Target, the bacterial UPF0235 protein GH141_03730 (possibly one domain of it): MRLIQVRVVTRASRRRVEELGRDCFKVRVHSAPERGLANAEVKELLARYFGIPRSSVSLIKGERSRNKAFALDIPQDSRKITAHKKED

Starting binder, a nanobody: EVQLVESGGGLVQPGGSLRLSCAASDYTISFPLMGWYRQAPGKGREFVAAITDDGKTLYADSVKGRFTISRDNSKNTVYLQMNSLRAEDTAVYYCAAWSESRGWRQYWGQGTQVTVSS

Here is the predicted structure of the unmutated complex.
Amino acid sequence: MRLIQVRVVTRASRRRVEELGRDCFKVRVHSAPERGLANAEVKELLARYFGIPRSSVSLIKGERSRNKAFALDIPQDSRKITAHKKED
Amino acid sequence: EVQLVESGGGLVQPGGSLRLSCAASDYTISFPLMGWYRQAPGKGREFVAAITDDGKTLYADSVKGRFTISRDNSKNTVYLQMNSLRAEDTAVYYCAAWSESRGWRQYWGQGTQVTVSS
């Protein structure tokens, strides 16, 4: 299991996962900041970036904050996998 | 400036127990997330456990069922009860805390040594 910190940018024109430092990420999503859709879209992008199922990505803290903590159900020494998500 | 001060490390036999404590020096800062990491000699730092300010807990698989994390929000203090200790639990244990009060920041303690040996 890895615990990561995520800064979310909503209403972005392009979707992207950017590593800012060890276990620290910036995630750009199309969704608005409300209605739960941003959290679901961030989870989807993180799952693709790490090459894991969405069920292995859990929001731990920051449901209504741009600063979020996620738990990833992967080995702690796992290498990241480059995201293949297309921009929209 | 926030300081995290760990205590409770030591030498213990396999099957023994230790309780780690970590107190934050600045009581005006709230920590939505606090936790523990550990680092064994020659290895990378690994996640052990975390707890939210509303009591949600997370554990690494290697410690689940043996370690219990808890916190006292009134003291900005996090605890790690370590039971059924094994040689592979030998490491320096680091307290970690996360806060948005001064921007989103992660804070680290100095570490406390836990040694499990016959």

The site spans target strands carrying Leu3, Gln5, Ile60, Lys61, Asn67 and Ala71, along with loop residues such as Met1 and Ser65. The nanobody meets it with all three CDR loops and some framework. Residues are numbered sequentially along each chain, not by an antibody scheme, and every swap is in the binder. All structures and binding changes here are computed by a model, not measured in the lab.

## Mutant 1: Leu58Ser

Leu58, in CDR2, rests against the target's Met1, Ile60 and Ala71. What does a small polar residue do here?

Prediction: Modelled affinity falls sharply, and no reliable pose emerges. Serine probably leaves this hydrophobic patch poorly covered. The starting design remains the running best.

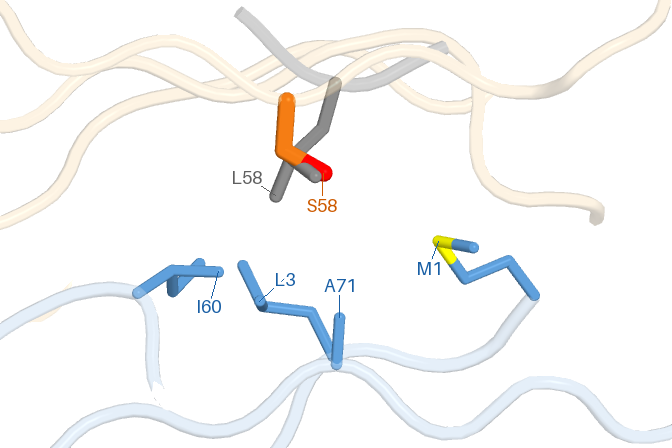
Leu58Ser beside target Met1, Leu3, Ile60 and Ala71, with the old side chain gray, the new one orange and target residues blue. Throughout, dashed lines are the polar contacts of just the one model drawn; some don't hold up in repeat predictions, and the text doesn't count them.

## Mutant 2: Leu33Met + Lys56Gly + Trp98Phe

Leu33 (CDR1) contacts target Leu3, Lys56 (CDR2) grazes target Leu59 and Ile60, and Trp98 (CDR3) lies against target Leu3 and Gln5. How do these swaps fare together?

Prediction: The modelled interface deteriorates badly, leaving the binder's placement uncertain. A smaller ring at 98 or a more flexible backbone at 56 could contribute, but the effects cannot be separated.

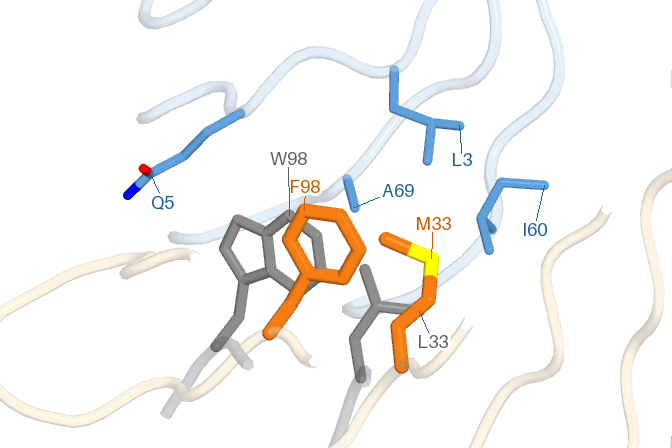
Leu33Met and Trp98Phe near target Leu3, Gln5, Ile60 and Ala69.

## Mutant 3: Asp53Glu + Leu58Phe + Glu100Arg

Asp53 (CDR2) forms a salt bridge with target Lys61, and Leu58 covers the hydrophobic patch. Glu100 (CDR3) hydrogen-bonds to target Ser65 and leans on Asn67. What follows from enlarging all three?

Prediction: Binding is much less likely, by the model, which settles on no pose. Phenylalanine may crowd the patch, or the charge reversal at 100 may be unwelcome near target Lys61.

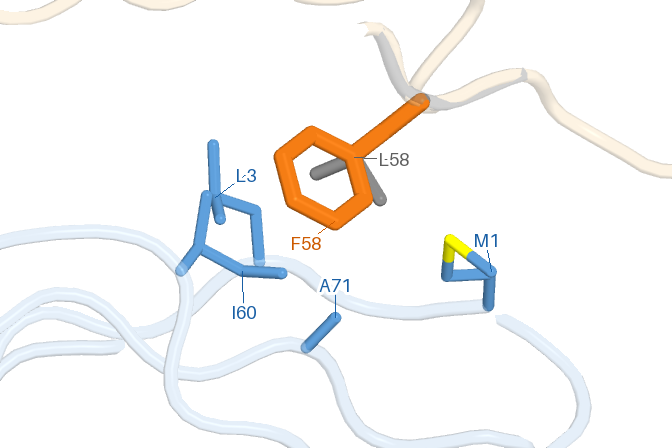
Leu58Phe laid onto the earlier design's pose, with target Met1, Leu3, Ile60 and Ala71.

## Mutant 4: Pro32Ala + Asp53Asn

Pro32 (CDR1) presses against target Lys61, the salt-bridge partner of Asp53. What happens when both change?

Prediction: The pair is expected to hurt. Ala32 only brushes the lysine, while Asn53 hydrogen-bonds to it. Binder Phe31 and Glu100 also engage it, but Thr52 lets go, and contacts with target Leu3 and Gln5 are lost. The loops may be shifting without proline's rigidity.

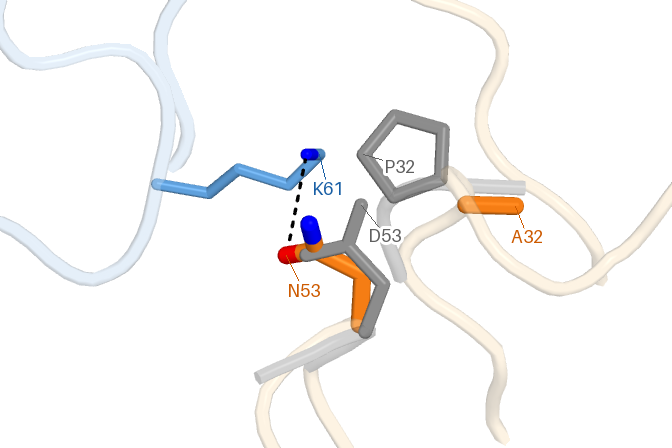
Pro32Ala and Asp53Asn around target Lys61.

## Mutant 5: Asp53Asn

What does neutralizing Asp53, the partner of target Lys61, do on its own?

Prediction: Modelled affinity holds about level, and the running best stays. Asn53 hydrogen-bonds to the lysine, and the neighbouring binder Asp54 takes over the salt bridge, which may compensate. This points to Pro32Ala as the likely liability in mutant 4.

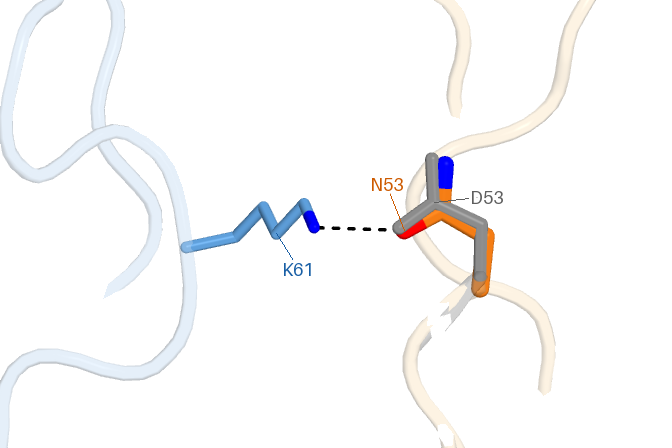
Asp53Asn facing target Lys61.

## Mutant 6: Leu58Val

Leu58 touches target Met1, Ile60 and Ala71. How does a shorter, still hydrophobic side chain compare?

Prediction: The modelled interface improves, making this the running best. Val58 keeps Met1 and Ile60 but not Ala71, and binder Leu33 eases off target Leu3. Binder Lys56 gains a hydrogen bond to the backbone of target Leu59. Valine may let CDR2 settle closer while supplying the nonpolar surface that serine lacks.

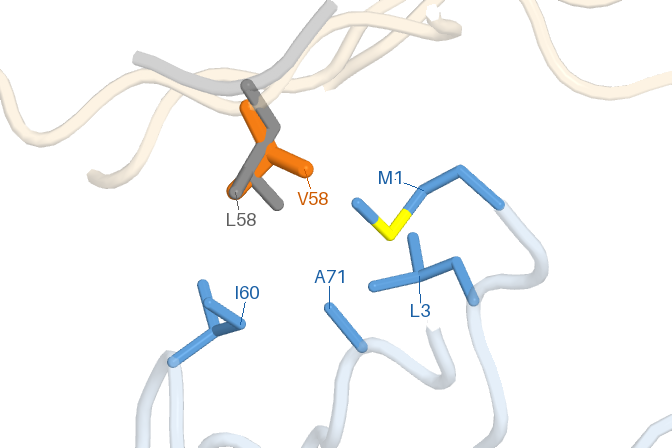
Leu58Val with target Met1, Leu3, Ile60 and Ala71.

## Mutant 7: Asp54Glu + Gly103Ser

On the Val58 design, Asp54 only skims target Lys61, and Gly103 (CDR3) has no lasting target contact. Does a little more side chain at each matter?

Prediction: Expected binding is essentially unchanged, so neither swap is kept. Glu54 and Ser103 merely graze target Lys61 and Asn67, respectively, and binder Glu100 stops packing against Asn67. Both swapped positions appear peripheral.

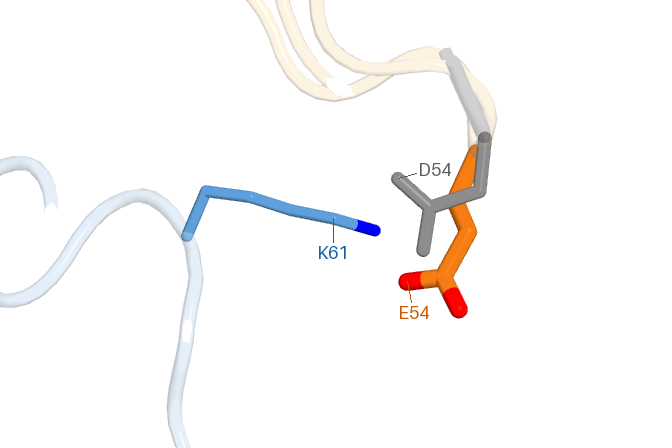
Asp54Glu near target Lys61.

## Mutant 8: Lys56Thr + Val58Ile

Lys56 hydrogen-bonds to the backbone of target Leu59, and Val58 sits against target Met1 and Ile60. What if one shrinks and the other grows?

Prediction: This combination is predicted to diminish binding. Ile58 keeps valine's partners, but Thr56 has no consistent hold on the target. The lost hydrogen bond is a plausible cause, though isoleucine's extra bulk may also count.

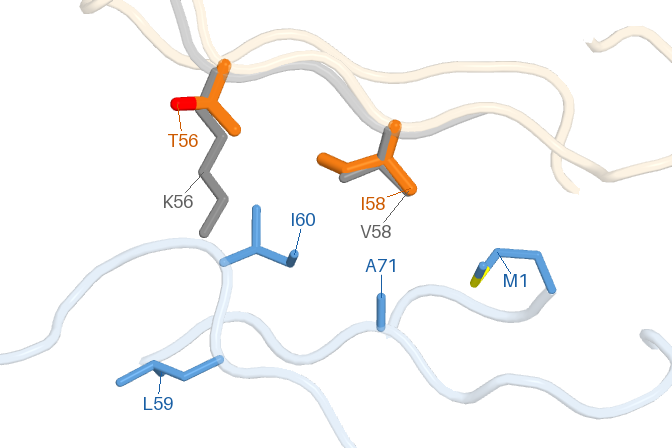
Lys56Thr and Val58Ile with target Met1, Leu59, Ile60 and Ala71.

## Mutant 9: Thr52Arg

Thr52, in CDR2, nestles against target Ile60 and Lys61. How does a long, positive side chain fare?

Prediction: Predicted affinity falls steeply, with no dependable pose. Arginine is probably too large for this spot, and it would put positive charge beside the target's lysine.

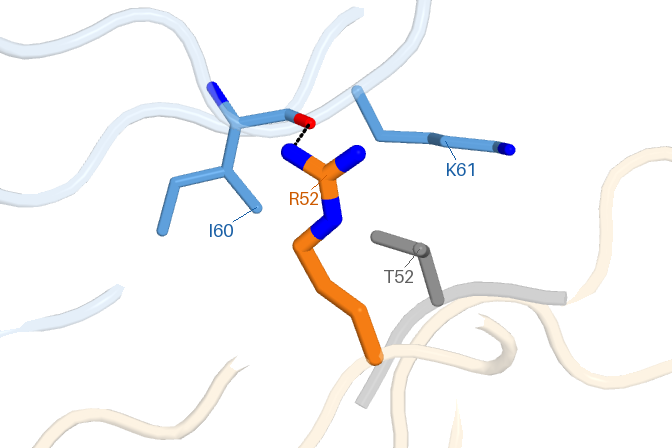
Thr52Arg beside target Ile60 and Lys61.

## Mutant 10: Thr52Gly + Trp98Tyr

Thr52 contacts target Ile60 and Lys61, while Trp98 covers target Leu3 and Gln5. What comes of making both smaller?

Prediction: The swaps are expected to hurt severely, and the model cannot place the binder with confidence. Either could remove useful packing. Mutant 2 also shrinks the ring at 98, but neither mutant isolates that change.

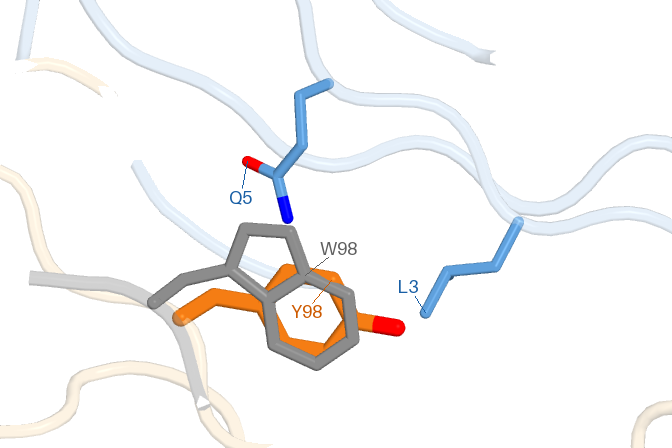
Trp98Tyr with target Leu3 and Gln5.

## Mutant 11: Leu33Met + Tyr59Arg

In the running best, Leu33 lightly touches target Leu3, Gln5 and Ala69, and Tyr59 (CDR2) skims target Met1. What do two flexible side chains bring?

Prediction: The modelled interface is about as good as before, and the swaps are not kept. Met33 packs against target Leu3 and Ala69, while Arg59 stays marginal. Binder Trp104 trades its hydrogen bond to target Gln5 for contact with Lys68. Methionine seems tolerated, which shifts suspicion in mutant 2 toward the other swaps.

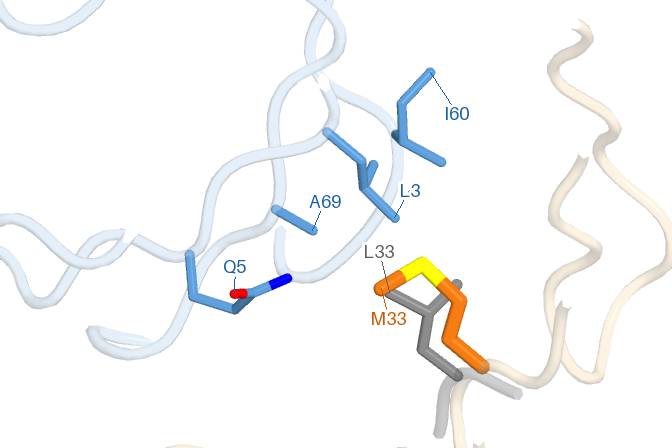
Leu33Met among target Leu3, Gln5, Ile60 and Ala69.

## Mutant 12: Thr52Tyr

What happens when an uncharged aromatic replaces Thr52 against target Ile60 and Lys61?

Prediction: By the model, the mutant is far less likely to bind and has no well-defined pose. Since tyrosine and arginine both fare so poorly, bulk looks like a problem here regardless of charge.

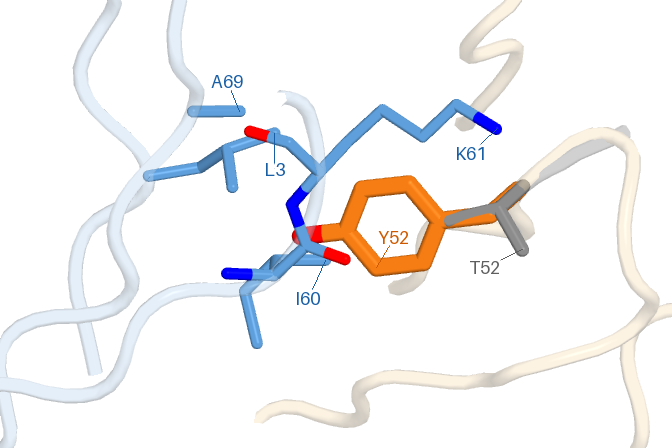
Thr52Tyr laid onto the earlier design's pose, with target Leu3, Ile60, Lys61 and Ala69.

## Mutant 13: Thr52Ile + Lys56Ala + Glu100Lys

Thr52 meets target Ile60 and Lys61, Lys56 bonds to the target's Leu59 backbone, and Glu100 engages target Ser65 and Asn67. How does the interface respond to changing all three?

Prediction: It deteriorates greatly in the model, and no trustworthy pose remains. Alanine cannot make lysine's side-chain hydrogen bond, position 100 reverses charge, and isoleucine may crowd position 52. Any of these could be responsible.

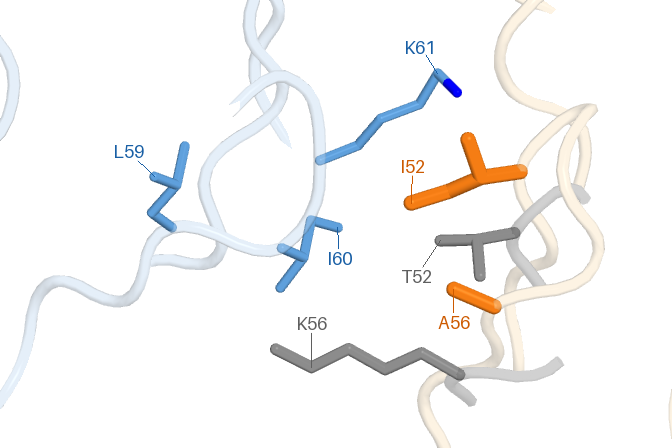
Thr52Ile and Lys56Ala with target Leu59, Ile60 and Lys61.

## Mutant 14: Ser101Gly + Gly103Ser

Neither Ser101 nor Gly103, both in CDR3, makes regular contact with the target. What does exchanging them do?

Prediction: Modelled affinity rises, and both swaps join Val58 in the running best. The backbones of binder Gly101 and Arg102 hydrogen-bond to target Asn67, while Ser103 grazes target Arg7 and Asn67. Binder Trp104 bonds to the backbone of target Lys68, and Trp98 takes over its bond to Gln5. Glycine at 101 may let the loop bend into a closer fit. Gly103Ser brings no predicted gain in mutant 7, but neither swap is tested alone.

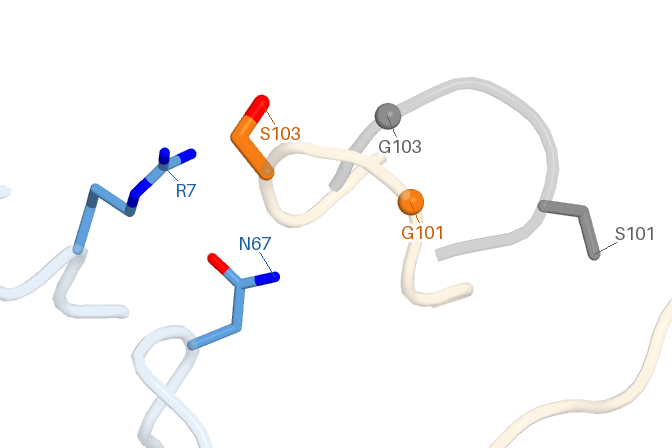
Ser101Gly and Gly103Ser near target Arg7 and Asn67, with the old binder laid onto the new pose.

## Mutant 15: Leu33His + Lys56Trp + Ser103Trp

Leu33 now packs against target Leu3, Lys56 holds the target's Leu59 backbone and touches Ile60, and Ser103 brushes target Arg7 and Asn67. What do three aromatic rings do?

Prediction: They are predicted to diminish binding drastically, with no credible pose. Histidine brings polarity to a hydrophobic contact, and either tryptophan could clash, so the cause stays unresolved.

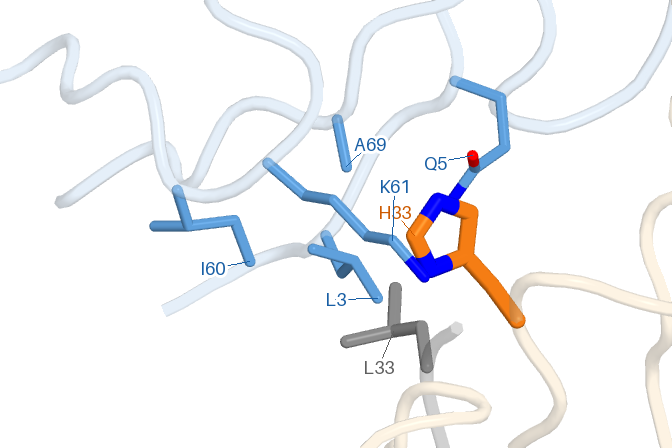
Leu33His with target Leu3, Gln5, Ile60, Lys61 and Ala69.

## Mutant 16: Arg102Asp + Ser103Gly + Arg105Ile

Arg102 hydrogen-bonds through its backbone to target Arg7 and Asn67, Ser103 lightly touches both, and Arg105 has no stable target contact. What follows from making CDR3 less positive and restoring Gly103?

Prediction: The swaps are predicted to boost binding, and all are carried forward. Asp102 keeps the backbone bond to target Arg7 and adds a salt bridge to it, although the bonds from binder positions 101 and 102 to target Asn67 lapse. Gly103 remains marginal, and Ile105 makes no steady contact. Replacing like charge with opposite charge beside Arg7 is the likeliest explanation, though it is not isolated.

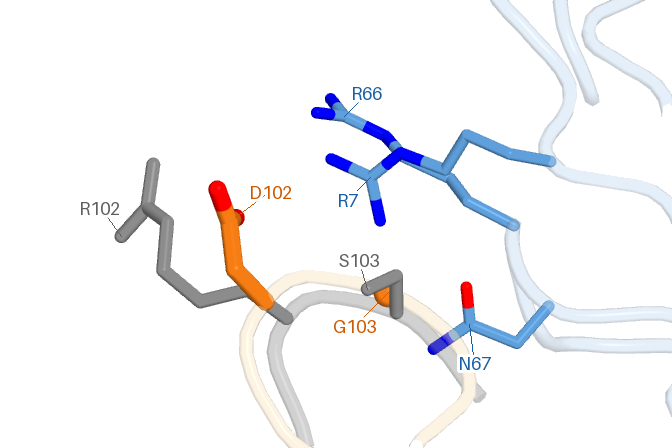
Arg102Asp and Ser103Gly with target Arg7, Arg66 and Asn67.

## What the target wants

Mutant 16 is the best design overall, differing from the start by Leu58Val + Ser101Gly + Arg102Asp + Arg105Ile. Its modelled interface is confident, and its predicted binding is far better than the starting design's.

Final sequence: EVQLVESGGGLVQPGGSLRLSCAASDYTISFPLMGWYRQAPGKGREFVAAITDDGKTVYADSVKGRFTISRDNSKNTVYLQMNSLRAEDTAVYYCAAWSEGDGWIQYWGQGTQVTVSS

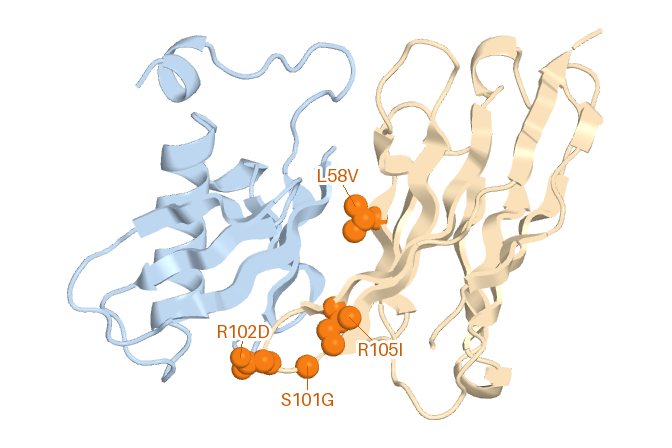
The final complex, with the target pale blue, the binder pale orange and side chains that differ from the start as orange spheres.

Around target Met1, Ile60 and Ala71, the predictions favor a compact hydrophobic residue at binder position 58, ideally valine. At target Ile60 and Lys61, they favor the small Thr52, with Pro32 and a hydrogen-bonding residue at 53, either aspartate or asparagine, tending the lysine. Binder Lys56 supplies the reach to the target's Leu59 backbone.

Target Leu3 and Gln5 are covered by binder Trp98, with framework Phe47 also against Leu3. Binder Glu100 and Trp104 engage target Ser65, Asn67 and Lys68. In this loop the predictions favor glycine at 101 and an acid at 102 facing target Arg7, though both arrive alongside other swaps.

The clearest things to avoid, by the model, are serine at binder position 58 and bulky side chains at 52. Smaller rings at 98, positive charge at 100 and replacing Lys56 also look unfavorable, but that evidence comes only from combined swaps.